# Fitting a nanobody to an aromatic and acidic patch on a Fic/DOC protein

The site near the N-terminus of this Fic/DOC family protein from Actinomycetes poses a mixed chemical problem. Aromatic rings and a run of prolines offer nonpolar surface, but beside them lie carboxylates, which are costly to take out of water unless they receive polar partners. A nanobody must accommodate both within a small area. All structures here are computer models, and the effects on binding are predicted from them rather than measured.

Target sequence: MAFDTWESYFYPPPDEGTLRNLFDERDPVVLTRLEYVETARRQRELLAGQVAIPKTYDADHVRAIHRHLFQDVYAWAGEFRSVNISKGAGRGFGDVKTGEVDQLLDDVRKRVAGTDWGRLDRDTFAERAATVFAYLNQAHPFREGNGRTGKVFMEHVAERSRFTLDFGQVTPDVWNQASQLSRPDRCCCKVGWRGHERPSFISP

Starting nanobody: QLQLVESGGGLVQAGGSLRLSCTASGSYFYIGWFRQGPGKEREFVAYIGGSDGKTYYADSVKGRFTISRDNAKNTLYLQMNSLKSEDTAVYYCAARTYANPRKRVWGKGTRVTVSS

Co-folded model of the target and the binder:
């Protein structure tokens, strides 16, 4: 199945409000629940070390995380979106037509590689992690699942440091607001980012 | 805030034809027609994809109704032929937008009455 238009991601009318999925579920509320259950199971496999994903911190790393999490949910798991999507308020995520998604993910790779994570103190770690996340979030490379994929990616980045990230302290509203306000070209993207500097192994 | 304005409803004899129009004030990725007959729930009639132009029809209207559009006027048409009494309904234009794809935007409707 080709996912090359906005319409191609959705079921045909009358179910055109629901993303095509491997459950063949047409109720978008039911799909959301099924999606979370399946991706939670797949995330536990990653946390338990049952699946090895090469931690290259580039586009391929991001693809591999998404593929693992969503492989039983969407046929496009691990595939970057072919269409542009909106952040809301007239703002857009990375433009697929100009190659901006790939450029932003290359910036993510460079920033991860250019930081000596093991030597960072807590405040510098928070600043550098928030910046990497801002670039990754602006890329927003998938039709759905960017949040969960991004969280796993940032957990992999944090493994290079002496800190862990605690996303359980950040409410969905605070997380969504920070994602909408973050900008890759700013020195510090700390607005609404409160869960990334707590030494903790609790994951959402 | 997409607006949809329907026109073309009226009284027609069974076996006759009628063409409905819907003018949209903006962009959409699906647009089409639903209808609500007396005492019934609103049901899907026909849709067309905003970018790919693919058409979709309810089984009850296939072969009798044709959906089309004029992009220059941003206007959707429903050509209804071989009308039956069971086609009597208020016909609503509906669309999905890129900004809020989980909700349909509705027009106010235009009444079609098919007399025997």
């Amino acid at each position: 199945m080709a996912f090359d238009t906005w319409e191609s991601y959705f079921y045909p009318p009358p179910d055109e409000g629901t993303l095509r999925n491997l459950f063949d579920e047409r109720d978008p509320v039911v799909l959301t629940r099924l999606e979370y259950v399946e991706t939670a199971r797949r995330q536990r496999e990653l946390l338990a070390g049952q699946v090895a994903i090469p931690k290259t911190y580039d586009a391929d790393h991001v693809r591999a995380i998404h593929r693992h999490l969503f492989q039983d949910v969407y046929a496009w798991a691990g595939e970057f979106r072919s269409v542009n999507i909106s952040k809301g308020a007239g703002r857009g995520f990375g433009d697929v037509k100009t190659g901006e998604v790939d450029q932003l993910l290359d910036d993510v790779r460079k920033r991860v590689a250019g930081t000596d994570w093991g030597r960072l103190d807590r405040d510098t770690f928070a600043e550098r992690a928030a910046t990497v996340f801002a670039y990754l979030n602006q890329a927003h490379p998938f039709r759905e699942g960017n949040g969960r994929t991004g969280k796993v990616f940032m957990e992999h980045v944090a493994e290079r440091s002496r800190f862990t990230l605690d996303f359980g302290q950040v409410t969905p509203d605070v997380w969504n607001q920070a994602s909408q306000l973050s900008r890759p070209d700013r020195c510090c993207c700390k607005v609404g980012w409160r869960g990334h500097e707590r030494p903790s192994f609790i994951s959402p | 805030q997409l607006q949809l304005v329907e026109s073309g409803g009226g009284l027609v004899q069974a076996g006759g034809s009628l063409r409905l129009s819907c003018t949209a004030s903006g962009s959409y990725f699906y647009i089409g027609w639903f209808r609500q007959g007396p005492g019934k729930e609103r049901e899907f009639v026909a849709y067309i994809g905003g970018s790919d132009g693919k058409t979709y029809y309810a089984d009850s209207v296939k072969g009798r109704f044709t959906i089309s559009r004029d992009n220059a006027k941003n206007t959707l048409y429903l050509q209804m032929n071989s009308l039956k009494s069971e086609d009597t309904a208020v016909y609503y234009c509906a669309a999905r937008t890129y900004a809020n794809p989980r909700k349909r935007v509705w027009g106010k409707g235009t009444r079609v009455t098919v007399s025997s």

Numbering is sequential along each chain and follows no antibody convention. At the start, binder F29, Y98 and P101 gather around the target's aromatic pair, helical W6 and loop residue F10. Binder Y30, F44, Y47 and Y56 cover the target's proline loop, P12 to P14. Binder residues 50 to 52 hydrogen-bond to target E7, while binder R96 and R104 form salt bridges with target E16. Each variant is made from and compared with the baseline, the best design up to that point.

## CDR3 and the contacts around target E7

With P101->L + K103->S, both in CDR3, the modelled interface deteriorates. Binder P101 rests against target W6 and F10, whereas K103 has no consistent partner. The variant cannot be placed reliably, so its contacts are unknown. Losing the proline ring is a plausible cause, although the lost positive charge could also matter at an acidic site.

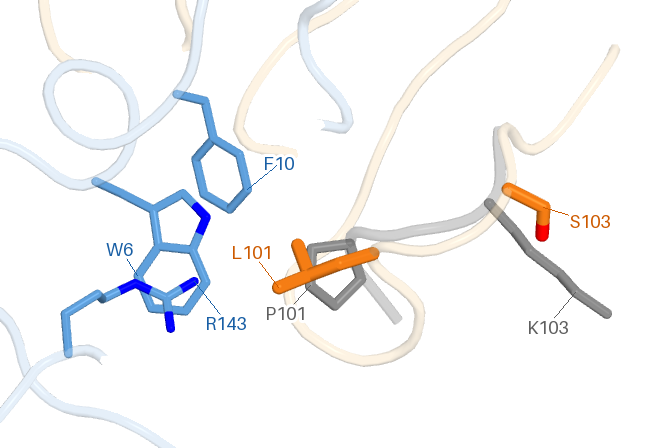
Binder P101->L + K103->S laid onto the earlier pose near target W6, F10 and R143, with old side chains gray, new ones orange and target residues blue. Each close-up shows one of several predicted models, with close polar atoms joined by dashes; the description keeps to bonds found in a majority of the models.

The pairing Y30->F + R104->L, in CDR1 and CDR3, is predicted to be very harmful. In the baseline, Y30 lies against target E7, P13 and E16, and R104 both pairs with E16 and hydrogen-bonds to the backbone of target P14. No dependable pose emerges. Leucine can make neither of the arginine's polar interactions, which suggests an explanation without isolating it.

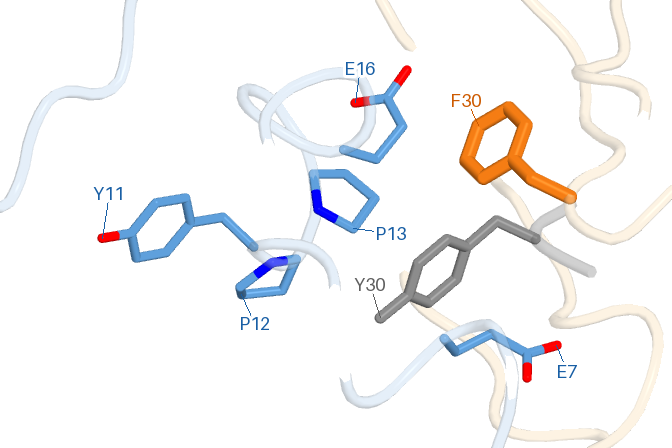
Binder Y30->F among target E7, Y11, P12, P13 and E16.

On its own, D52->E in CDR2 makes the modelled interface deteriorate. The aspartate touches target E7 and forms a backbone hydrogen bond with it, despite their like charges. Glutamate keeps the charge and adds a methylene group, but its placement is uncertain, and the contacts do not explain the loss.

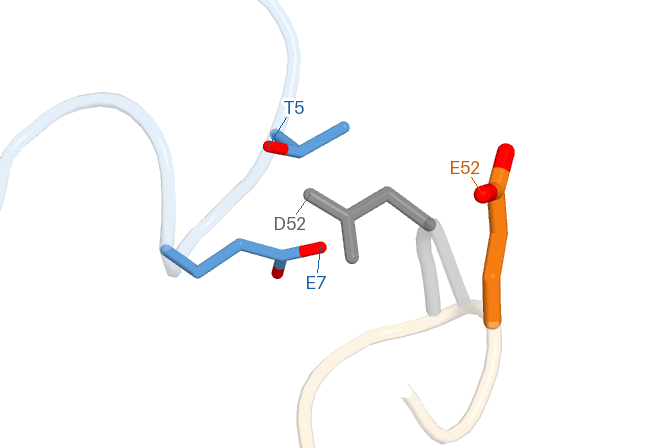
Binder D52->E beside target T5 and E7.

The single replacement P101->G is predicted to be harmful. Glycine removes the ring that meets target W6 and F10 and frees a backbone that proline restrains. Either effect could unsettle CDR3, and there is no trustworthy pose to distinguish them.

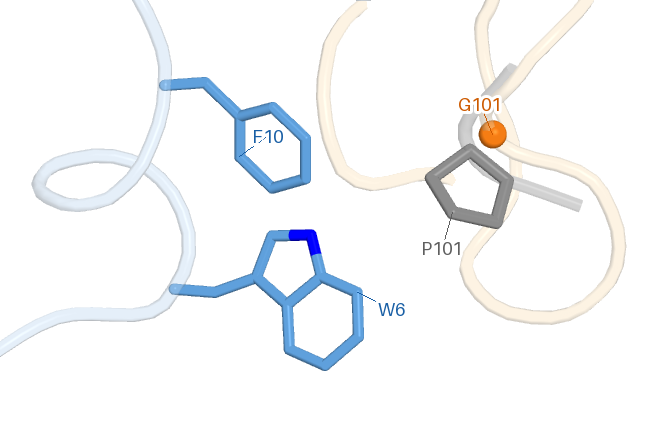
Binder P101->G next to target W6 and F10.

When D52->G + P101->L are combined, the modelled interface deteriorates sharply. The side chains that met target E7 and the aromatic pair change together, and the binder finds no clear position. Both variants containing L101 fare poorly, though neither tests it alone. The starting design remains the baseline.

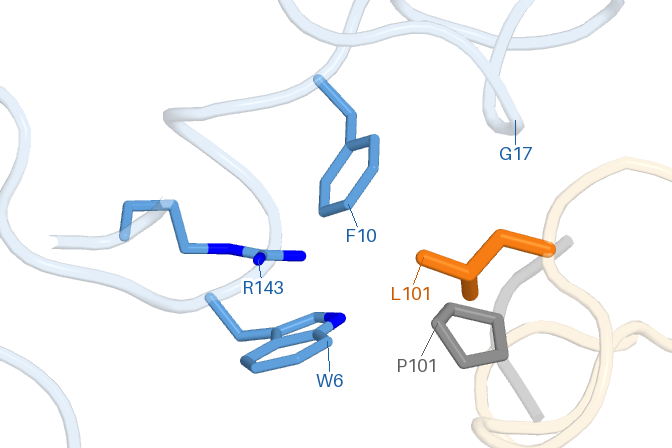
Binder P101->L with target W6, F10, G17 and R143.

## CDR1 and CDR2 across the helix and proline loop

The variant Y30->F + G50->N improves the modelled interface and becomes the baseline. F30 retains the tyrosine's contacts with target E7, P13 and E16, so the hydroxyl appears dispensable. N50 preserves the backbone hydrogen bond to E7, while binder D52 loses its own. These contacts reveal no obvious source of the gain, and neither replacement can be credited separately.

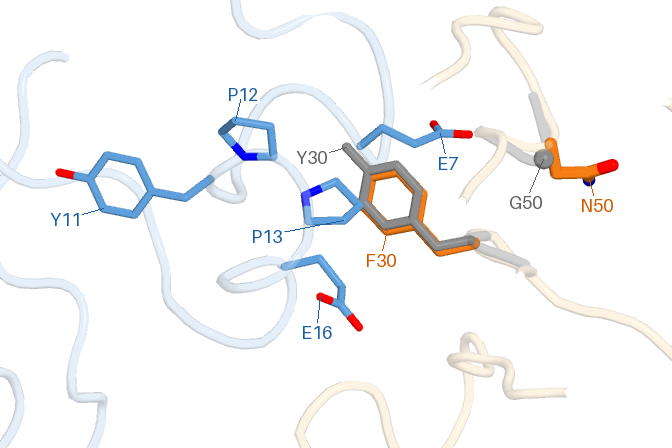
Binder Y30->F + G50->N near target E7, Y11, P12, P13 and E16.

At the edge of CDR2, Y47->V is predicted to be helpful and is carried forward. Tyrosine touches target P13 and E16 and hydrogen-bonds to the latter, whereas valine reaches only P13. Elsewhere, binder F30 loses contact with P13, and binder R102 now meets target P28 and hydrogen-bonds to target T32. A smaller side chain may let the binder settle in a way that outweighs the lost hydrogen bond.

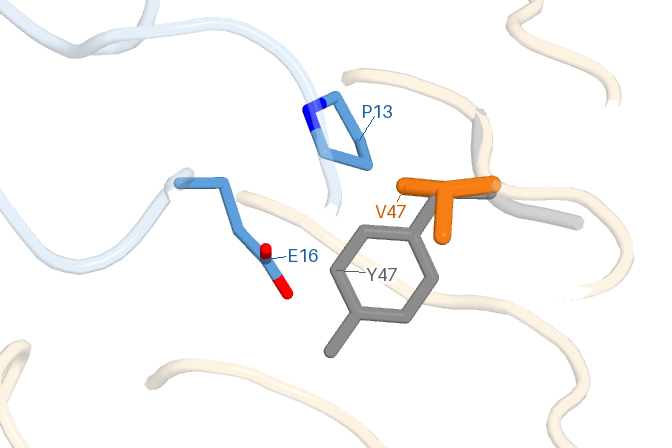
Binder Y47->V beside target P13 and E16.

With F29->M + V47->W, the modelled interface deteriorates greatly. In CDR1, M29 still meets target W6 and F10, and W47 adds target E16 to the valine's contact with P13. No partner disappears, so the cause may lie in the quality of the fit: methionine lacks a flat aromatic face, and tryptophan brings rigid bulk.

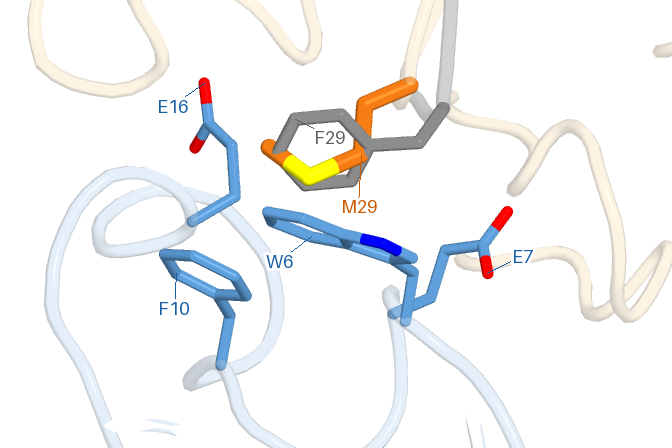
Binder F29->M among target W6, E7, F10 and E16.

The combination V47->M + D52->E is predicted to be helpful, and both replacements enter the baseline. Flexible M47 keeps target P13 and extends to E16. E52 shifts its packing from target E7 to T5, hydrogen-bonds to T5 and restores the backbone bond to E7, although its charge now lies near target D4.

The neighbors adjust too. Binder F30 regains P13, S51 meets T5, P101 trades target F10 for W6, and R102 gives up its packing on P28 and bond to T32. Since D52->E alone is unfavorable in the starting design, its value may depend on its surroundings, or M47 may supply the gain.

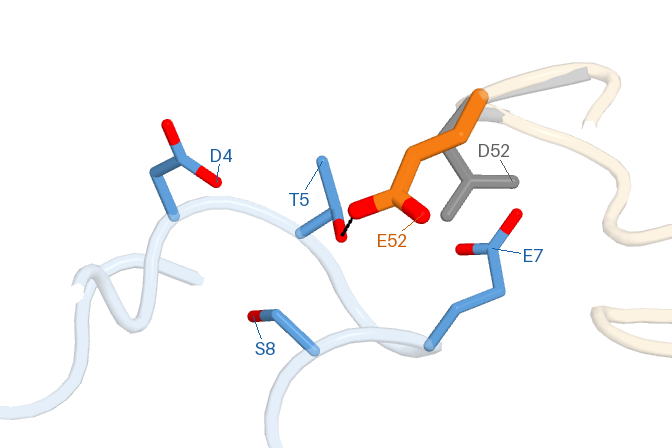
Binder D52->E near target D4, T5, E7 and S8.

## The aromatic pair and its acidic flanks

Enlarging a CDR1 ring through F29->W is predicted to be strongly harmful. Tryptophan keeps the contacts with target W6 and F10 and also reaches E7. The wider reach brings no benefit, perhaps because the indole fits the aromatic pair less well or crowds the glutamate.

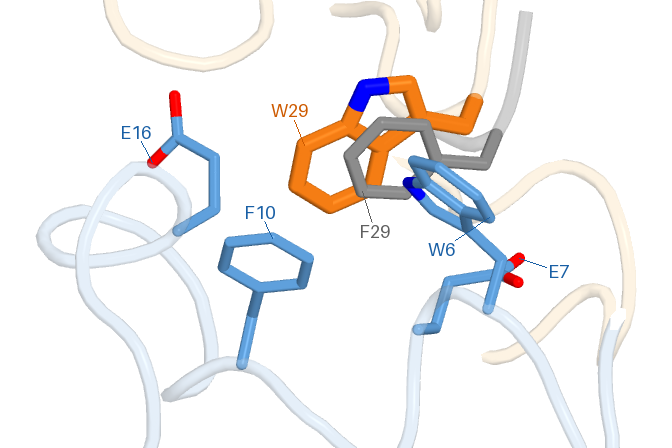
Binder F29->W with target W6, E7, F10 and E16.

The modelled interface deteriorates severely with M47->W + E52->R. The baseline has methionine against target P13 and E16 and glutamate bonded to T5 and E7, but the variant has no reliable arrangement. Arginine might seem suited to nearby target D4, yet any attraction fails to rescue a design that again carries tryptophan at 47.

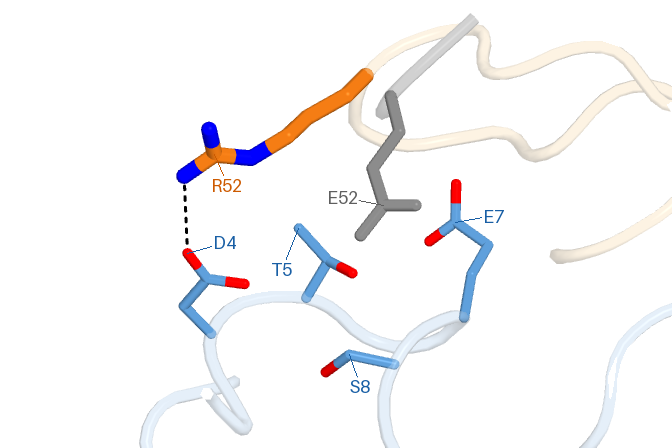
Binder E52->R beside target D4, T5, E7 and S8.

For F30->V + P101->T, the prediction is a large deterioration. Of the phenylalanine's partners, target E7, P13 and E16, valine retains only E16, and T101 touches target F10 in place of W6. Binder S51 also loses T5, and E52 loses its hydrogen bonds to T5 and E7. The ring at 30 may help seat CDR2, though the threonine could share responsibility.

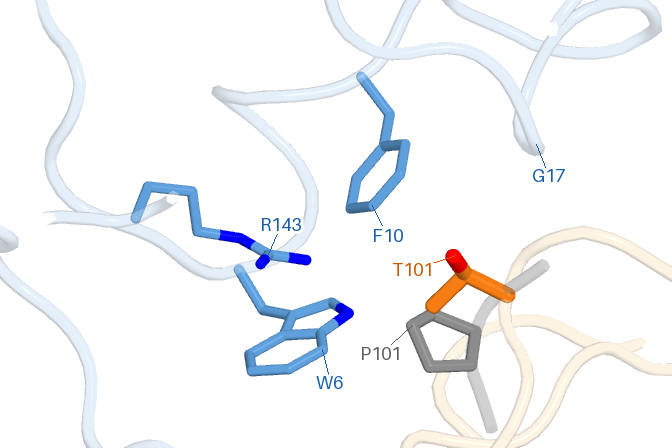
Binder P101->T near target W6, F10, G17 and R143.

The replacements G49->R + R96->K, in CDR2 and CDR3, are predicted to be very harmful. G49 only grazes target E7, while R96 lies against target E16 and G17 and forms a salt bridge with E16. The new geometry is unresolved. Arginine may not fit where glycine sat, and lysine keeps the charge at 96 without arginine's broad, planar hydrogen-bonding group.

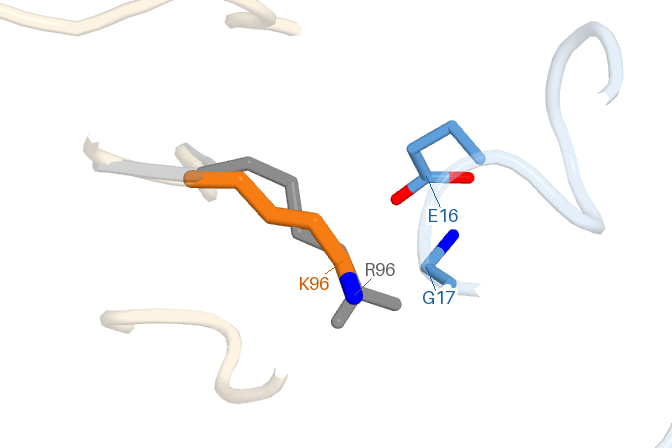
Binder R96->K laid onto the earlier pose, with target E16 and G17.

With F29->Q + E52->K, the modelled interface deteriorates markedly. Q29 touches and hydrogen-bonds to target W6 but loses F10. K52 stays against target T5 without the glutamate's hydrogen bonds to T5 and E7. Binder P101 also leaves W6, while R102 gains target P28. Removing the like charge near target D4 apparently cannot offset these losses.

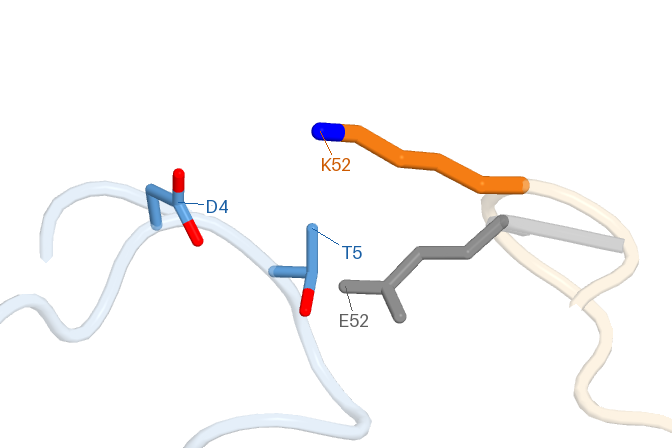
Binder E52->K near target D4 and T5, with the old binder laid onto the new pose.

## The rim and the CDR1 rings

The variant N50->R + R102->H is predicted to be harmless but no better, so the baseline stays. R50 keeps the backbone hydrogen bond to target E7, as glycine and asparagine do. R102 only brushes target G17 and T32, histidine brushes G17 alone, and binder E52 gains packing against E7. This tolerance is consistent with side chains that contribute little directly.

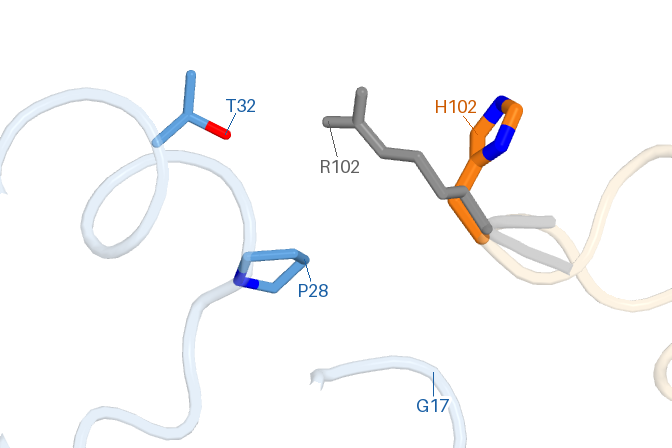
Binder R102->H with target G17, P28 and T32.

The replacement F29->L causes the modelled interface to deteriorate greatly. Leucine still meets target W6 and F10. Binder F30 gains F10, P101 moves from W6 to F10, and R102 hydrogen-bonds to target T32. These contacts do not account for the loss, but the other replacements at 29 likewise suggest that the phenyl ring's shape matters beyond its hydrophobicity.

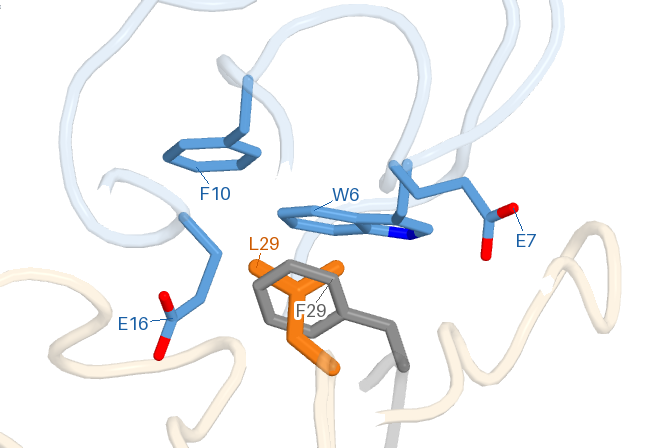
Binder F29->L among target W6, E7, F10 and E16.

At the adjacent position, F30->N is predicted to be highly harmful. Phenylalanine spans target E7, P13 and E16, while the asparagine variant yields no credible pose. A short polar amide probably cannot cover the proline ring and the glutamates' methylene groups as an aromatic ring does.

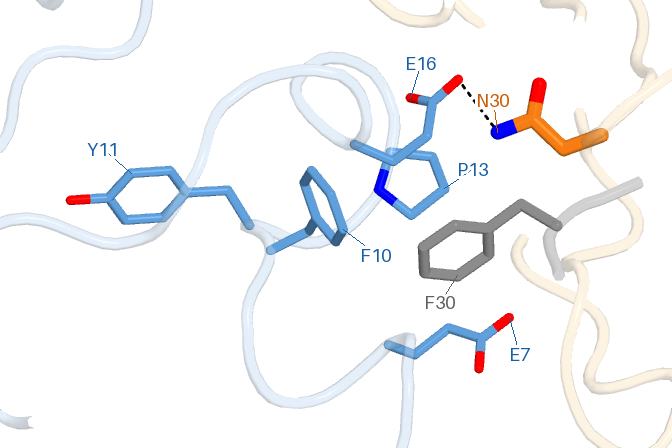
Binder F30->N near target E7, F10, Y11, P13 and E16.

## The interface as a whole

The best design carries Y30->F + Y47->M + G50->N + D52->E, with position 47 reached by way of valine. Its interface is modelled with confidence and is predicted to be far better than the starting one.

Final nanobody: QLQLVESGGGLVQAGGSLRLSCTASGSYFFIGWFRQGPGKEREFVAMIGNSEGKTYYADSVKGRFTISRDNAKNTLYLQMNSLKSEDTAVYYCAARTYANPRKRVWGKGTRVTVSS

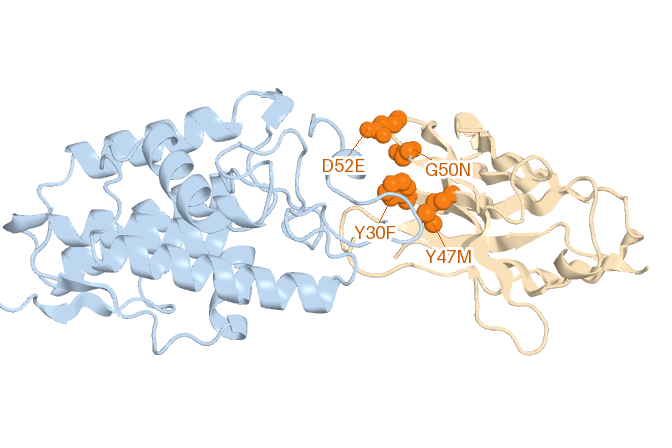
The final complex, with the target pale blue, the binder pale orange and side chains that differ from the start as orange spheres.

The predictions favor a binder centered on adjacent aromatic rings: phenylalanine at 29 against target W6 and F10, and phenylalanine at 30 across E7, P13 and E16. Binder Y98 and P101 complete the cover of W6, while F44 and Y56 lie along the target prolines. At 47, valine or methionine appears preferable to a large aromatic side chain.

Around this core, the favored designs keep binder R96 and R104 paired with target E16 and hold target E7 through CDR2 backbone hydrogen bonds and S51. Glutamate at 52 suits target T5 in the final context, and binder positions 50 and 102 appear to allow some variety. The predictions argue against resizing F29, putting a small residue at 30 or removing P101. On the weaker evidence of paired replacements, they also discourage tryptophan at 47, replacing the salt-bridging arginines, and adding positive charge at 49 or 52 simply because the target site is acidic.